The target is a PilZ domain-containing protein from Sphingomonas.

Target sequence: MPTSVMNVRPQARRKIFQLGELCLGDRSLRVHLLDVSEGGARLHCPTVLSVGTAVTLRWQQENWRAVVVWAGSNKCGVRFIAPLAHSSIEALTAPL

Starting nanobody, numbered sequentially along the chain: DVQLVESGGGLVHPGGSLRLSCAASGRTSSIQVMGWFRQAPGKDREFVAAIFRSGGNTYYADSVQGRFTISRDNDKNSVYLQMNSLKPEDTAVYYCAADDDGFLPFNWRDYQYWGRGTQVTVSS

The predicted pose of the binder on its target:
């Protein structure tokens, strides 16, 4: 039986741990993807980014345009400009 | 765990104002975002406003921009929604929501904790 929605996120937000790269103009930052959905990602990022910064999240051969929507000291959330393809979500969550 | 309790709903005439409050209790130190959603009869939950703990960044739905203001109490884990220039289409149950991971503020499905809601009715 599924748990109560009051204490569990009802959307398919997938917990992952994937090494990626966050590109900001001429710079790139090594990041880890911690959570993903078709609409966004939560990242471990040691650099504090400004909210509203346009970025590209790179993972393997994938490039995803996004905007920083929040940032803390070691983490940030990004919103993808276009929803991720289902195949990309499957690849990010596949066993290694 | 986290509990959210809304208050401040009621009946108001068009053009009027209301202030909603949401008090968070329990394991509140980990909460990174708090927000308000609303649901009119026969519709899905709709994003209204959110405020992040870090930096105090705020976000608003287009339909409420300039009329509603979200704020937080510096001494409490409480958020407020000041609702001005209310319209009949603002009639809904307003829910407080919170999340400890700070994912996406706009989608109700990304929030872990929810209040029971408070009714707001805007009518002549």
């Amino acid at each position: 039986m599924p748990t109560s929605v009051m204490n569990v996120r009802p959307q398919a937000r997938r917990k992952i741990f994937q090494l990626g790269e966050l590109c900001l103009g001429d710079r790139s930052l090594r990041v880890h993807l911690l959570d993903v959905s078709e609409g966004g990602a939560r990242l471990h990022c040691p650099t504090v980014l400004s909210v509203g910064t346009a970025v590209t999240l790179r993972w393997q051969q994938e490039n995803w345009r996004a905007v920083v929507v929040w940032a803390g000291s070691n983490k940030c959330g990004v919103r993808f400009i276009a929803p991720l393809a289902h195949s990309s979500i499957e690849a990010l969550t596949a066993p290694l | 765990d986290v509990q959210l309790v809304e208050s401040g709903g009621g009946l108001v005439h068009p053009g009027g104002s209301l202030r909603l409050s949401c008090a968070a209790s329990g394991r509140t130190s980990s909460i990174q975002v708090m927000g308000w959603f609303r649901q009119a009869p026969g519709k899905d939950r709709e994003f209204v406003a959110a405020i992040f703990r870090s930096g105090g960044n705020t976000y608003y739905a287009d339909s409420v921009q300039g009329r509603f203001t979200i704020s937080r109490d510096n001494d409490k884990n409480s958020v407020y929604l000041q609702m001005n220039s209310l319209k009949p289409e603002d009639t809904a149950v307003y829910y407080c929501a919170a999340d400890d991971d700070g994912f996406l503020p706009f989608n109700w499905r990304d929030y872990q904790y929810w209040g029971r809601g408070t009714q707001v009715t805007v009518s002549s």

All structures and outcomes here are computed predictions, and none has been measured.

The first candidate changes Asp99Glu and Gly102Leu in the binder's CDR3. Asp99 forms salt bridges with target Arg9 and Arg13, and the backbone of Gly102 hydrogen-bonds to target Trp70. With both changes in place, the binder is predicted to outbind the starting design, and it becomes the template, the best design so far on which later candidates are built. The pose shifts: Leu102 packs against Trp70 and makes a backbone hydrogen bond to target Arg42, while Glu99 only grazes Arg13. Binder Leu104 loses target Gly39 and Arg79, and binder Arg109 loses target Pro10. Covering the tryptophan with a nonpolar side chain may outweigh these losses, though neither change is tested alone.

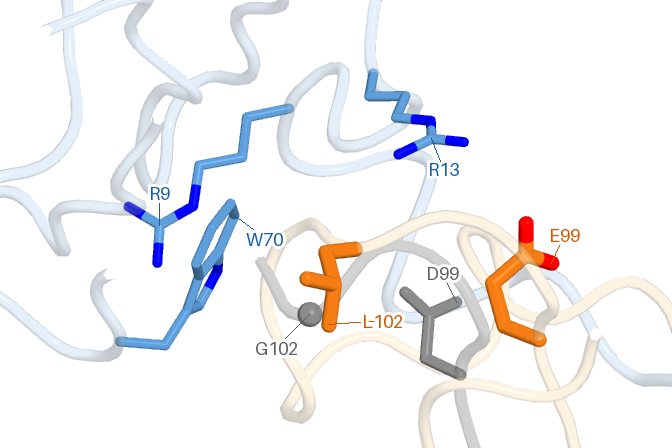
Gly102Leu and Asp99Glu near target Arg9, Arg13 and Trp70, with old side chains in gray, new ones in orange and target residues in blue. Only one of the repeated predictions is pictured each time, with dashes for its possible hydrogen bonds; some don't hold up in repeat predictions, and the text doesn't count them.

Next come Leu104Val and Pro105Ser in CDR3, where Leu104 rests on target Gly40 and Pro105 on target Val69. Swapping them in is expected to leave a much weaker binder, so the template stays. No reliable pose emerges. Valine has a shorter reach than leucine, and serine is more polar and flexible than proline, so both may cover this nonpolar patch less well.

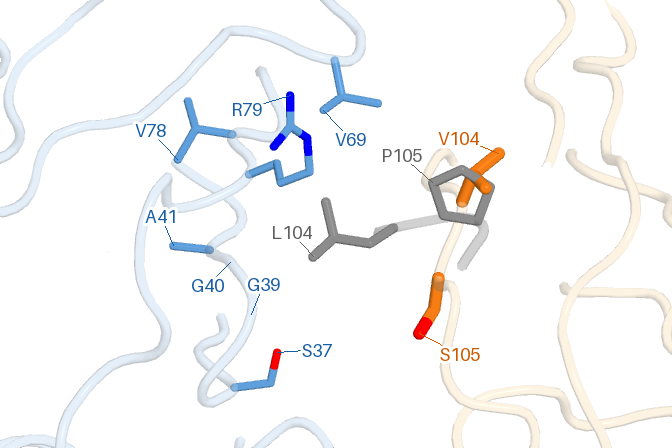
Leu104Val and Pro105Ser, overlaid on the template's pose, near target Gly39, Gly40, Val69 and Arg79.

Leu104Phe pairs with Asn107Ser. Binder Leu104 lies against target Gly40, and Asn107, also in CDR3, hydrogen-bonds to target Gln11 and its backbone. For predicted binding, the pair is strongly detrimental and is dropped. The binder cannot be placed with confidence. A rigid ring may fit poorly against the glycine, and serine may be too short to replace the amide's bonds.

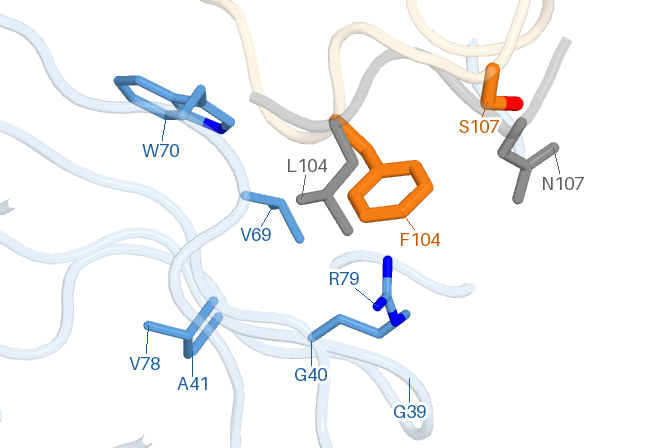
Leu104Phe and Asn107Ser, with target Gly39, Gly40, Val69 and Trp70.

Another candidate combines Asp101Asn, Leu102Phe and Pro105Lys. In CDR3, Asp101 forms salt bridges with target Arg13, Lys15 and Arg42, while Leu102 touches target Trp70 and Arg42, and Pro105 touches target Val69. With these changes, the modelled binder falls far short of the template. Its pose is uncertain. Removing an acid and adding a lysine could be costly against such a basic surface, but the larger residue at 102 could also be responsible.

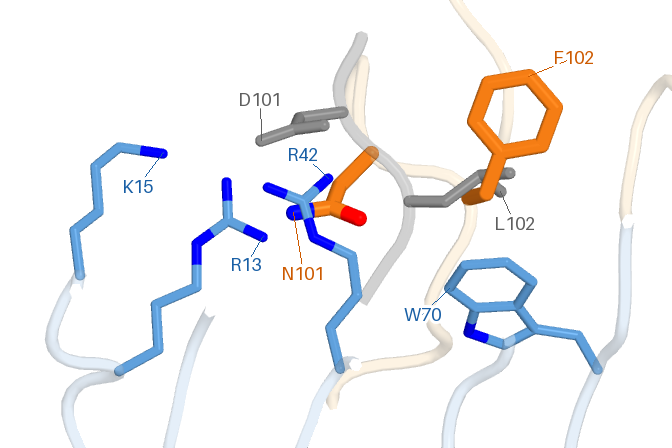
Leu102Phe and Asp101Asn, overlaid on the template's pose, beside target Arg13, Lys15, Arg42 and Trp70.

Tyr59Asn, Leu102Glu and Phe103Ile span two binder loops. Tyr59 in CDR2 packs on target Val69 and hydrogen-bonds to its backbone, and Leu102 covers target Trp70. Phe103 in CDR3 nestles among target Arg13, Asp35, Val36, Ser37, Gly40, Ala41 and Arg42, with its backbone bonded to Trp70. Swapping in all three is predicted to leave a far weaker binder, and none is kept. There is no dependable pose, plausibly because two aromatic contacts vanish while a charge arrives beside the tryptophan.

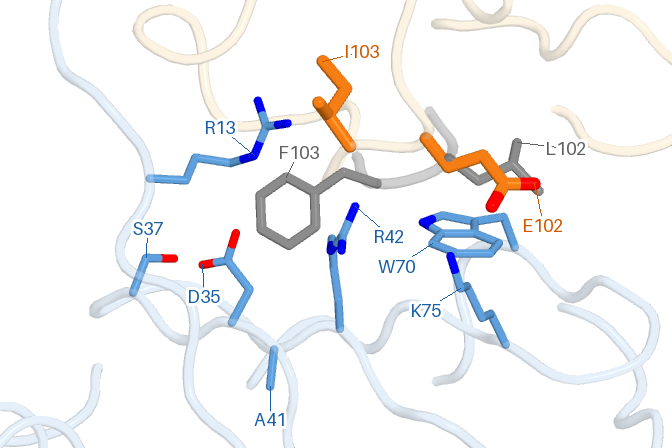
Phe103Ile and Leu102Glu among target Arg13, Asp35, Arg42 and Trp70.

Tyr59Leu and Asp101Glu alter the binder's contact with target Val69 and its salt bridges to target Arg13, Lys15 and Arg42. For computed binding, the combination is detrimental, and the template stands. Leu59 makes no lasting contact. Glu101 keeps the salt bridges but comes close to the like charge of target Asp35, and the pose shifts, costing binder Leu102 its bond to Arg42. Both the missing tyrosine and the repulsion are likely contributors.

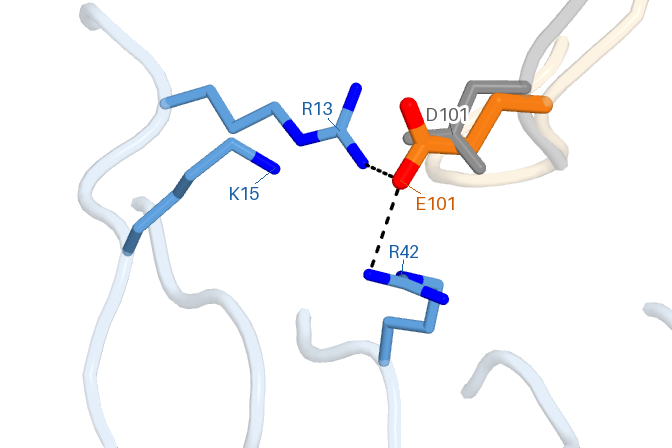
Asp101Glu with target Arg13, Lys15 and Arg42.

Phe103Met, Leu104Phe and Arg109Lys all lie in CDR3. Phe103 fills the pocket between target Arg13 and Arg42, Leu104 meets target Gly40, and Arg109 just brushes target Ala12. With this set, the binder is predicted to underperform the template badly. No trustworthy pose is found. Methionine is nonpolar but lacks a flat face to lay against the arginines, which may matter more than the mild change at 109.

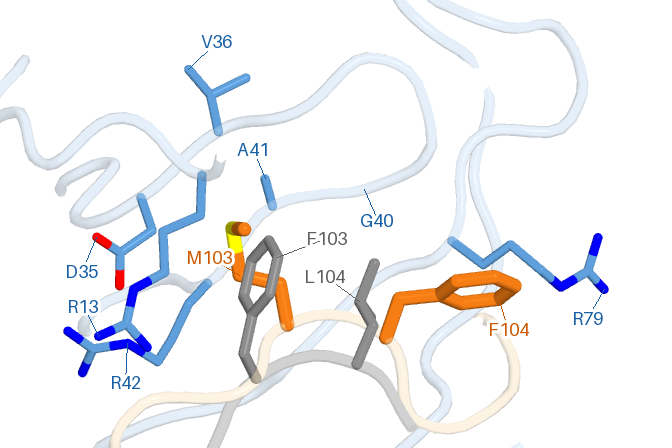
Phe103Met and Leu104Phe near target Arg13, Asp35, Gly40 and Arg42.

The next candidate carries Tyr59Met, Asp101Glu and Arg109Tyr, at binder positions that touch target Val69, the basic cluster around target Arg13 and, faintly, target Ala12. Swapping these in is expected to weaken the binder, so they are set aside. The pose is unresolved. Methionine cannot reproduce the tyrosine's hydrogen bond, and the longer acid may again approach target Asp35.

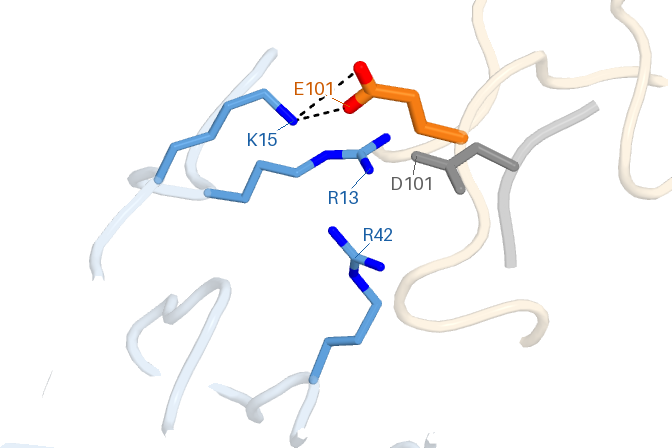
Asp101Glu shown against target Arg13, Lys15 and Arg42.

Phe103Val, Pro105Phe and Asn107Ser replace the binder's ring in the pocket, its proline on target Val69 and its amide bonded to target Gln11. For predicted binding, the trio is highly detrimental and is not kept. The complex has no convincing pose. Valine would leave much of the pocket empty, which could mask whatever the other two changes do.

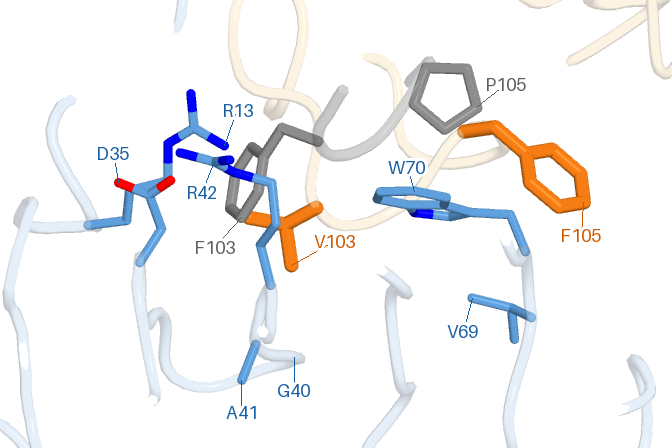
Phe103Val and Pro105Phe with target Arg13, Arg42, Val69 and Trp70.

Asp101Tyr, Leu102Trp and Phe103Arg rewrite consecutive CDR3 residues that hold the target's basic cluster, its Trp70 and its pocket, respectively. With them in place, the binder is computed to trail the template by a wide margin. Its placement is unreliable. An arginine at 103 would sit between target Arg13 and Arg42, so charge repulsion is a likely cause, perhaps along with crowding at 102.

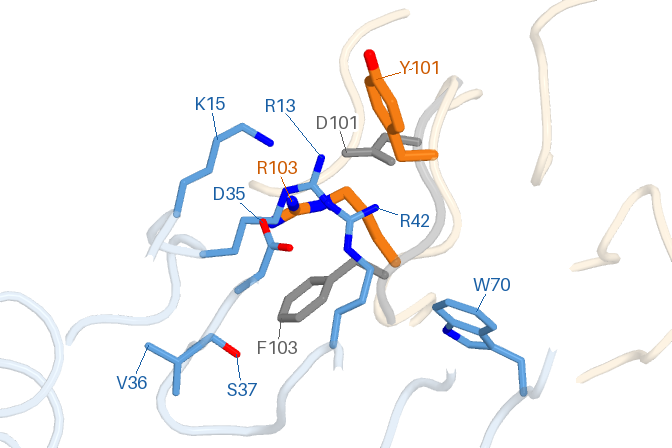
Phe103Arg and Asp101Tyr, overlaid on the template's pose, near target Arg13, Lys15, Asp35 and Arg42.

Phe103Leu, Leu104Tyr and Phe106Tyr follow. Binder Phe103 occupies the pocket, Leu104 sits on target Gly40, and Phe106 in CDR3 packs against target Val69 and Arg79. Swapping in this group is predicted to leave a much poorer binder, and the template holds. No pose is well supported. These changes look conservative, but leucine loses the flat ring, and the tyrosines bring hydroxyls that may find no partner.

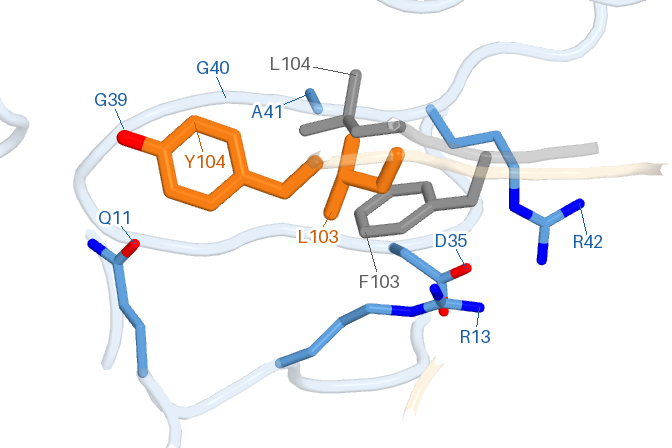
Phe103Leu and Leu104Tyr beside target Arg13, Gly39, Gly40 and Arg42.

Tyr59His and Phe103Pro change the binder's CDR2 contact with target Val69 and the CDR3 residue that fills the pocket and bonds to target Trp70. For modelled binding, the pair is detrimental and is discarded. The pose remains in doubt. Histidine has less reach than tyrosine, while proline lacks both an aromatic ring and a backbone NH, so either could loosen the interface.

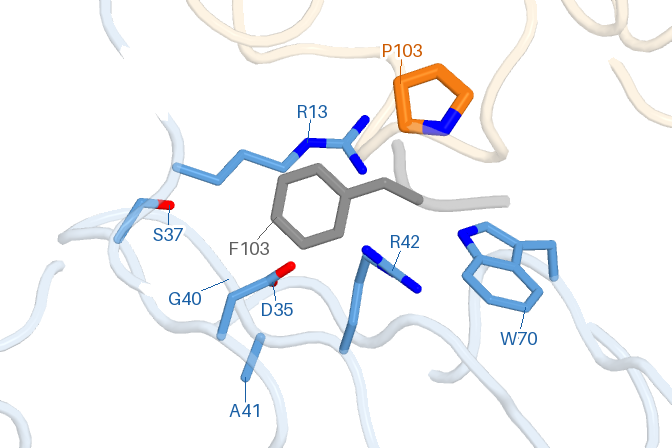
Phe103Pro among target Arg13, Asp35, Ser37, Arg42 and Trp70.

In Tyr59Arg with Arg109Tyr, the outgoing binder residues are the tyrosine bonded to target Val69 and the arginine that skims target Ala12. With both in place, the binder is predicted to underperform the template, which is retained. Tyr109 packs on Ala12, but Arg59 loses Val69 and approaches the positive charge of target Arg79. The cost at 59 probably exceeds any gain at 109.

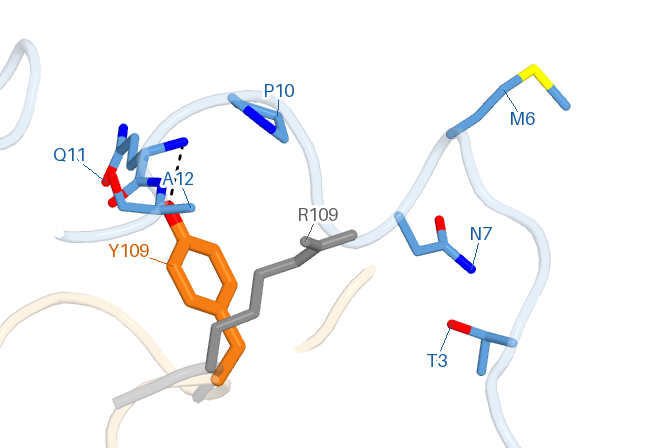
Arg109Tyr near target Pro10, Gln11 and Ala12.

Phe52Tyr, Phe103Ser and Pro105Lys come next. Phe52 in CDR2 packs on target Trp70, Phe103 sits in the pocket, and Pro105 lies on target Val69. Swapping them in is expected to leave a far weaker binder, so the template is unchanged. There is no credible pose. Serine would vacate the pocket and lysine would put a charge against a nonpolar residue, so little can be inferred about Tyr52.

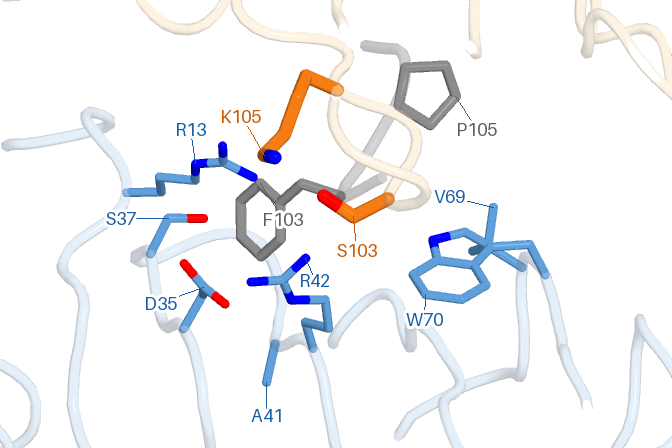
Phe103Ser and Pro105Lys, overlaid on the template's pose, with target Arg13, Arg42, Val69 and Trp70.

Pro105Trp and Phe106Gln change neighboring binder residues that both touch target Val69, with Phe106 also reaching target Arg79. For predicted binding, they are severely detrimental and are dropped. The binder finds no definite position. Glutamine gives up a nonpolar ring, and tryptophan may be too large for the adjacent space.

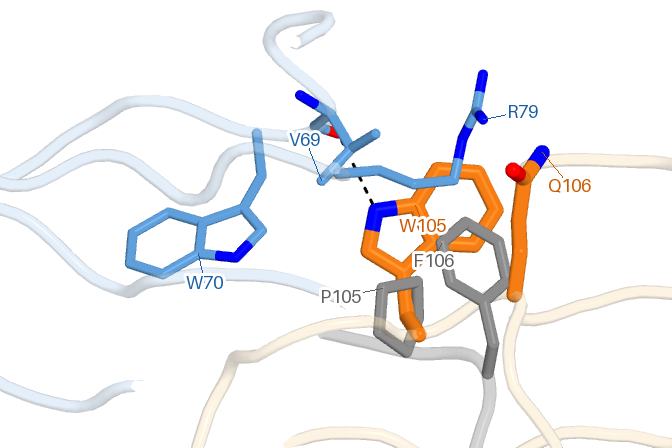
Pro105Trp and Phe106Gln by target Val69, Trp70 and Arg79.

Tyr59Trp, Leu102Glu and Arg109Met replace binder residues that contact target Val69, target Trp70 and Arg42, and, marginally, target Ala12. With this combination, the modelled binder underperforms the template and is passed over. Its pose is uncertain. Tryptophan is aromatic but cannot offer a hydrogen bond from the same place as tyrosine, and glutamate is probably a poor cover for Trp70.

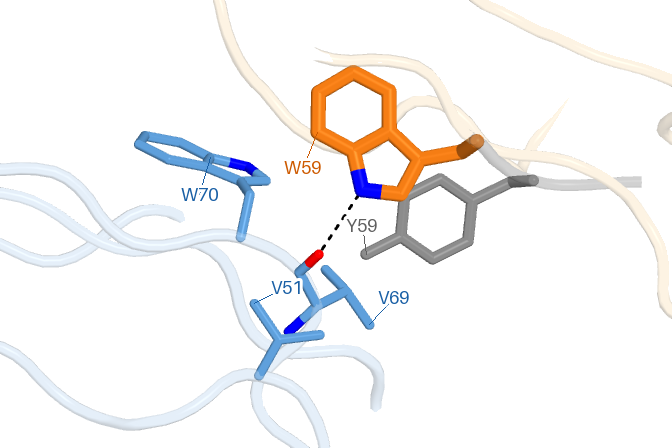
Tyr59Trp with target Val51, Val69 and Trp70.

Another candidate brings together Phe52Ile, Pro105Phe and Arg109Asn. Binder Phe52 lies against target Trp70, Pro105 against target Val69, and Arg109 at the fringe of target Ala12. Swapping these in is predicted to leave a much stronger binder, which becomes the template. Phe105 packs on both Val69 and Trp70, whereas Ile52 only grazes them. Asn109 meets target Arg9, and binder Leu104 regains target Gly39. Broader nonpolar coverage and one less positive charge could both help. Pro105Phe also appears in the earlier candidate with Phe103Val and Asn107Ser, so any benefit from it seems to depend on its neighbors.

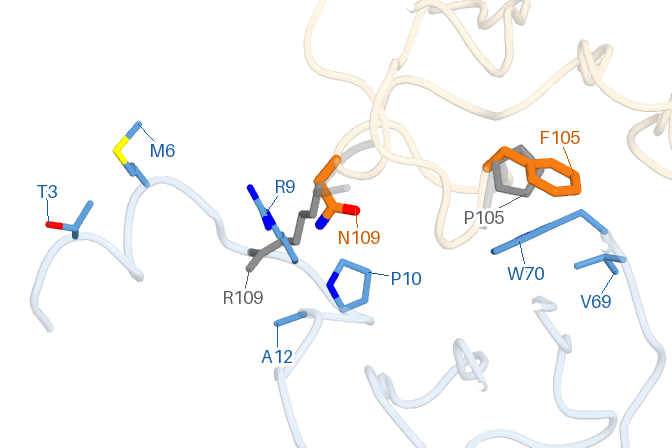
Arg109Asn and Pro105Phe near target Arg9, Ala12, Val69 and Trp70.

On this template, Ile52Tyr, Asp101Phe and Trp108Glu are tried. Binder Ile52 lightly touches target Val69 and Trp70, Asp101 forms salt bridges with target Arg13 and Arg42, and Trp108 in CDR3 has no persistent contact. For predicted binding, the set is beneficial, and it becomes the template. Tyr52 packs on Trp70, and Phe101 lies against Arg13, Arg42 and target Asp35. Binder Phe106 trades Val69 for target Gly39, and Leu102 loses its bond to Arg42. A ring may replace the salt bridges by stacking on the arginines without repelling Asp35. Glu108 makes no steady contact, so the contacts do not reveal its role.

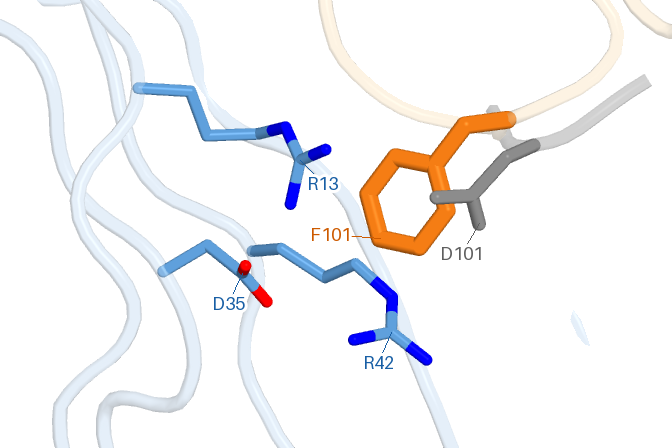
Asp101Phe against target Arg13, Asp35 and Arg42.

Phe101Trp, Phe105Tyr and Phe106Trp enlarge three binder rings. Phe101 touches target Arg13, Asp35 and Arg42, Phe105 now touches target Val69 and Arg79, and Phe106 touches target Gly39 and Arg79. With these changes, the binder is predicted to fall far behind the template, which stays. No firm pose results. The sites may lack room for extra bulk or polar atoms, though no single change can be blamed.

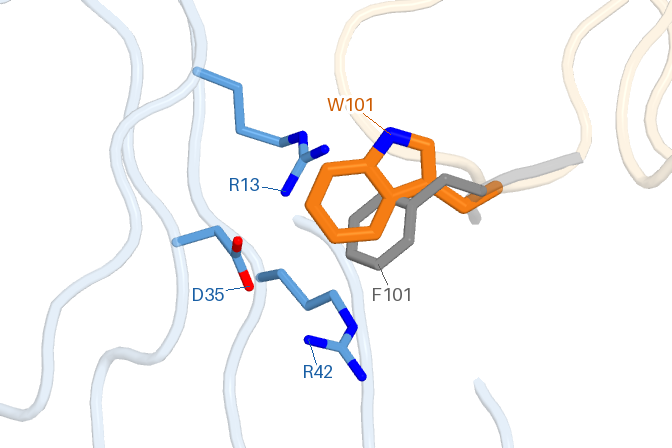
Phe101Trp, overlaid on the template's pose, with target Arg13, Asp35 and Arg42.

The best design overall is the template carrying Phe52Tyr, Asp99Glu, Asp101Phe, Gly102Leu, Pro105Phe, Trp108Glu and Arg109Asn relative to the start. It is predicted to bind far better than the starting nanobody, with a confidently modelled interface.

Final sequence: DVQLVESGGGLVHPGGSLRLSCAASGRTSSIQVMGWFRQAPGKDREFVAAIYRSGGNTYYADSVQGRFTISRDNDKNSVYLQMNSLKPEDTAVYYCAAEDFLFLFFNENDYQYWGRGTQVTVSS

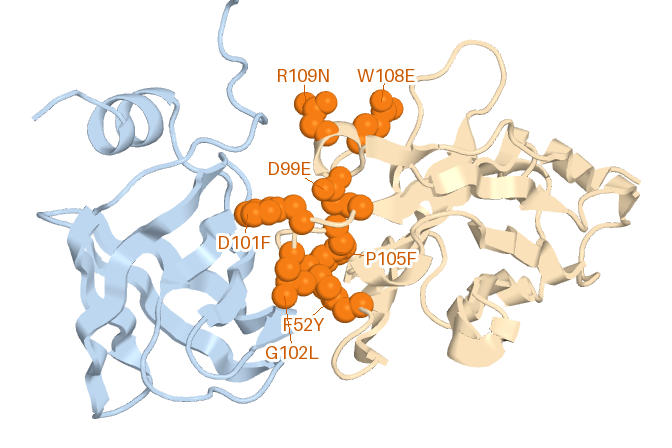
The whole final complex, with the target in pale blue, the binder in pale orange and side chains that differ from the start as orange spheres.

The predictions favor a largely aromatic and nonpolar CDR3 laid across the target's strands. At its center, binder Phe103 fills the pocket lined by target Arg13, Asp35, Val36, Ser37, Gly40, Ala41 and Arg42, and every candidate replacing it fares worse. Beside it, Phe101 covers the arginines, so this basic patch does not appear to require an acid at that position. Leu102 and Tyr52 cover target Trp70, Leu104 fits against target Gly39 and Gly40, and Phe105 and Phe106 together span target Val69, Arg79 and Gly39. At the edges, the favored binder keeps Tyr59 bonded to the backbone of target Val69, Asn57 against target Val51 and Asn107 bonded to target Gln11.

The predictions disfavor losing the ring at binder position 103 or the tyrosine at 59, placing positive charges near the target's arginines, and putting charged residues at 102 or 105. Candidates with rings at 102 or 104, or tryptophan at 101, 105 or 106, also fare poorly. Because every candidate combines changes, these preferences are inferred from patterns, and the most consistent are for Phe103 and Tyr59.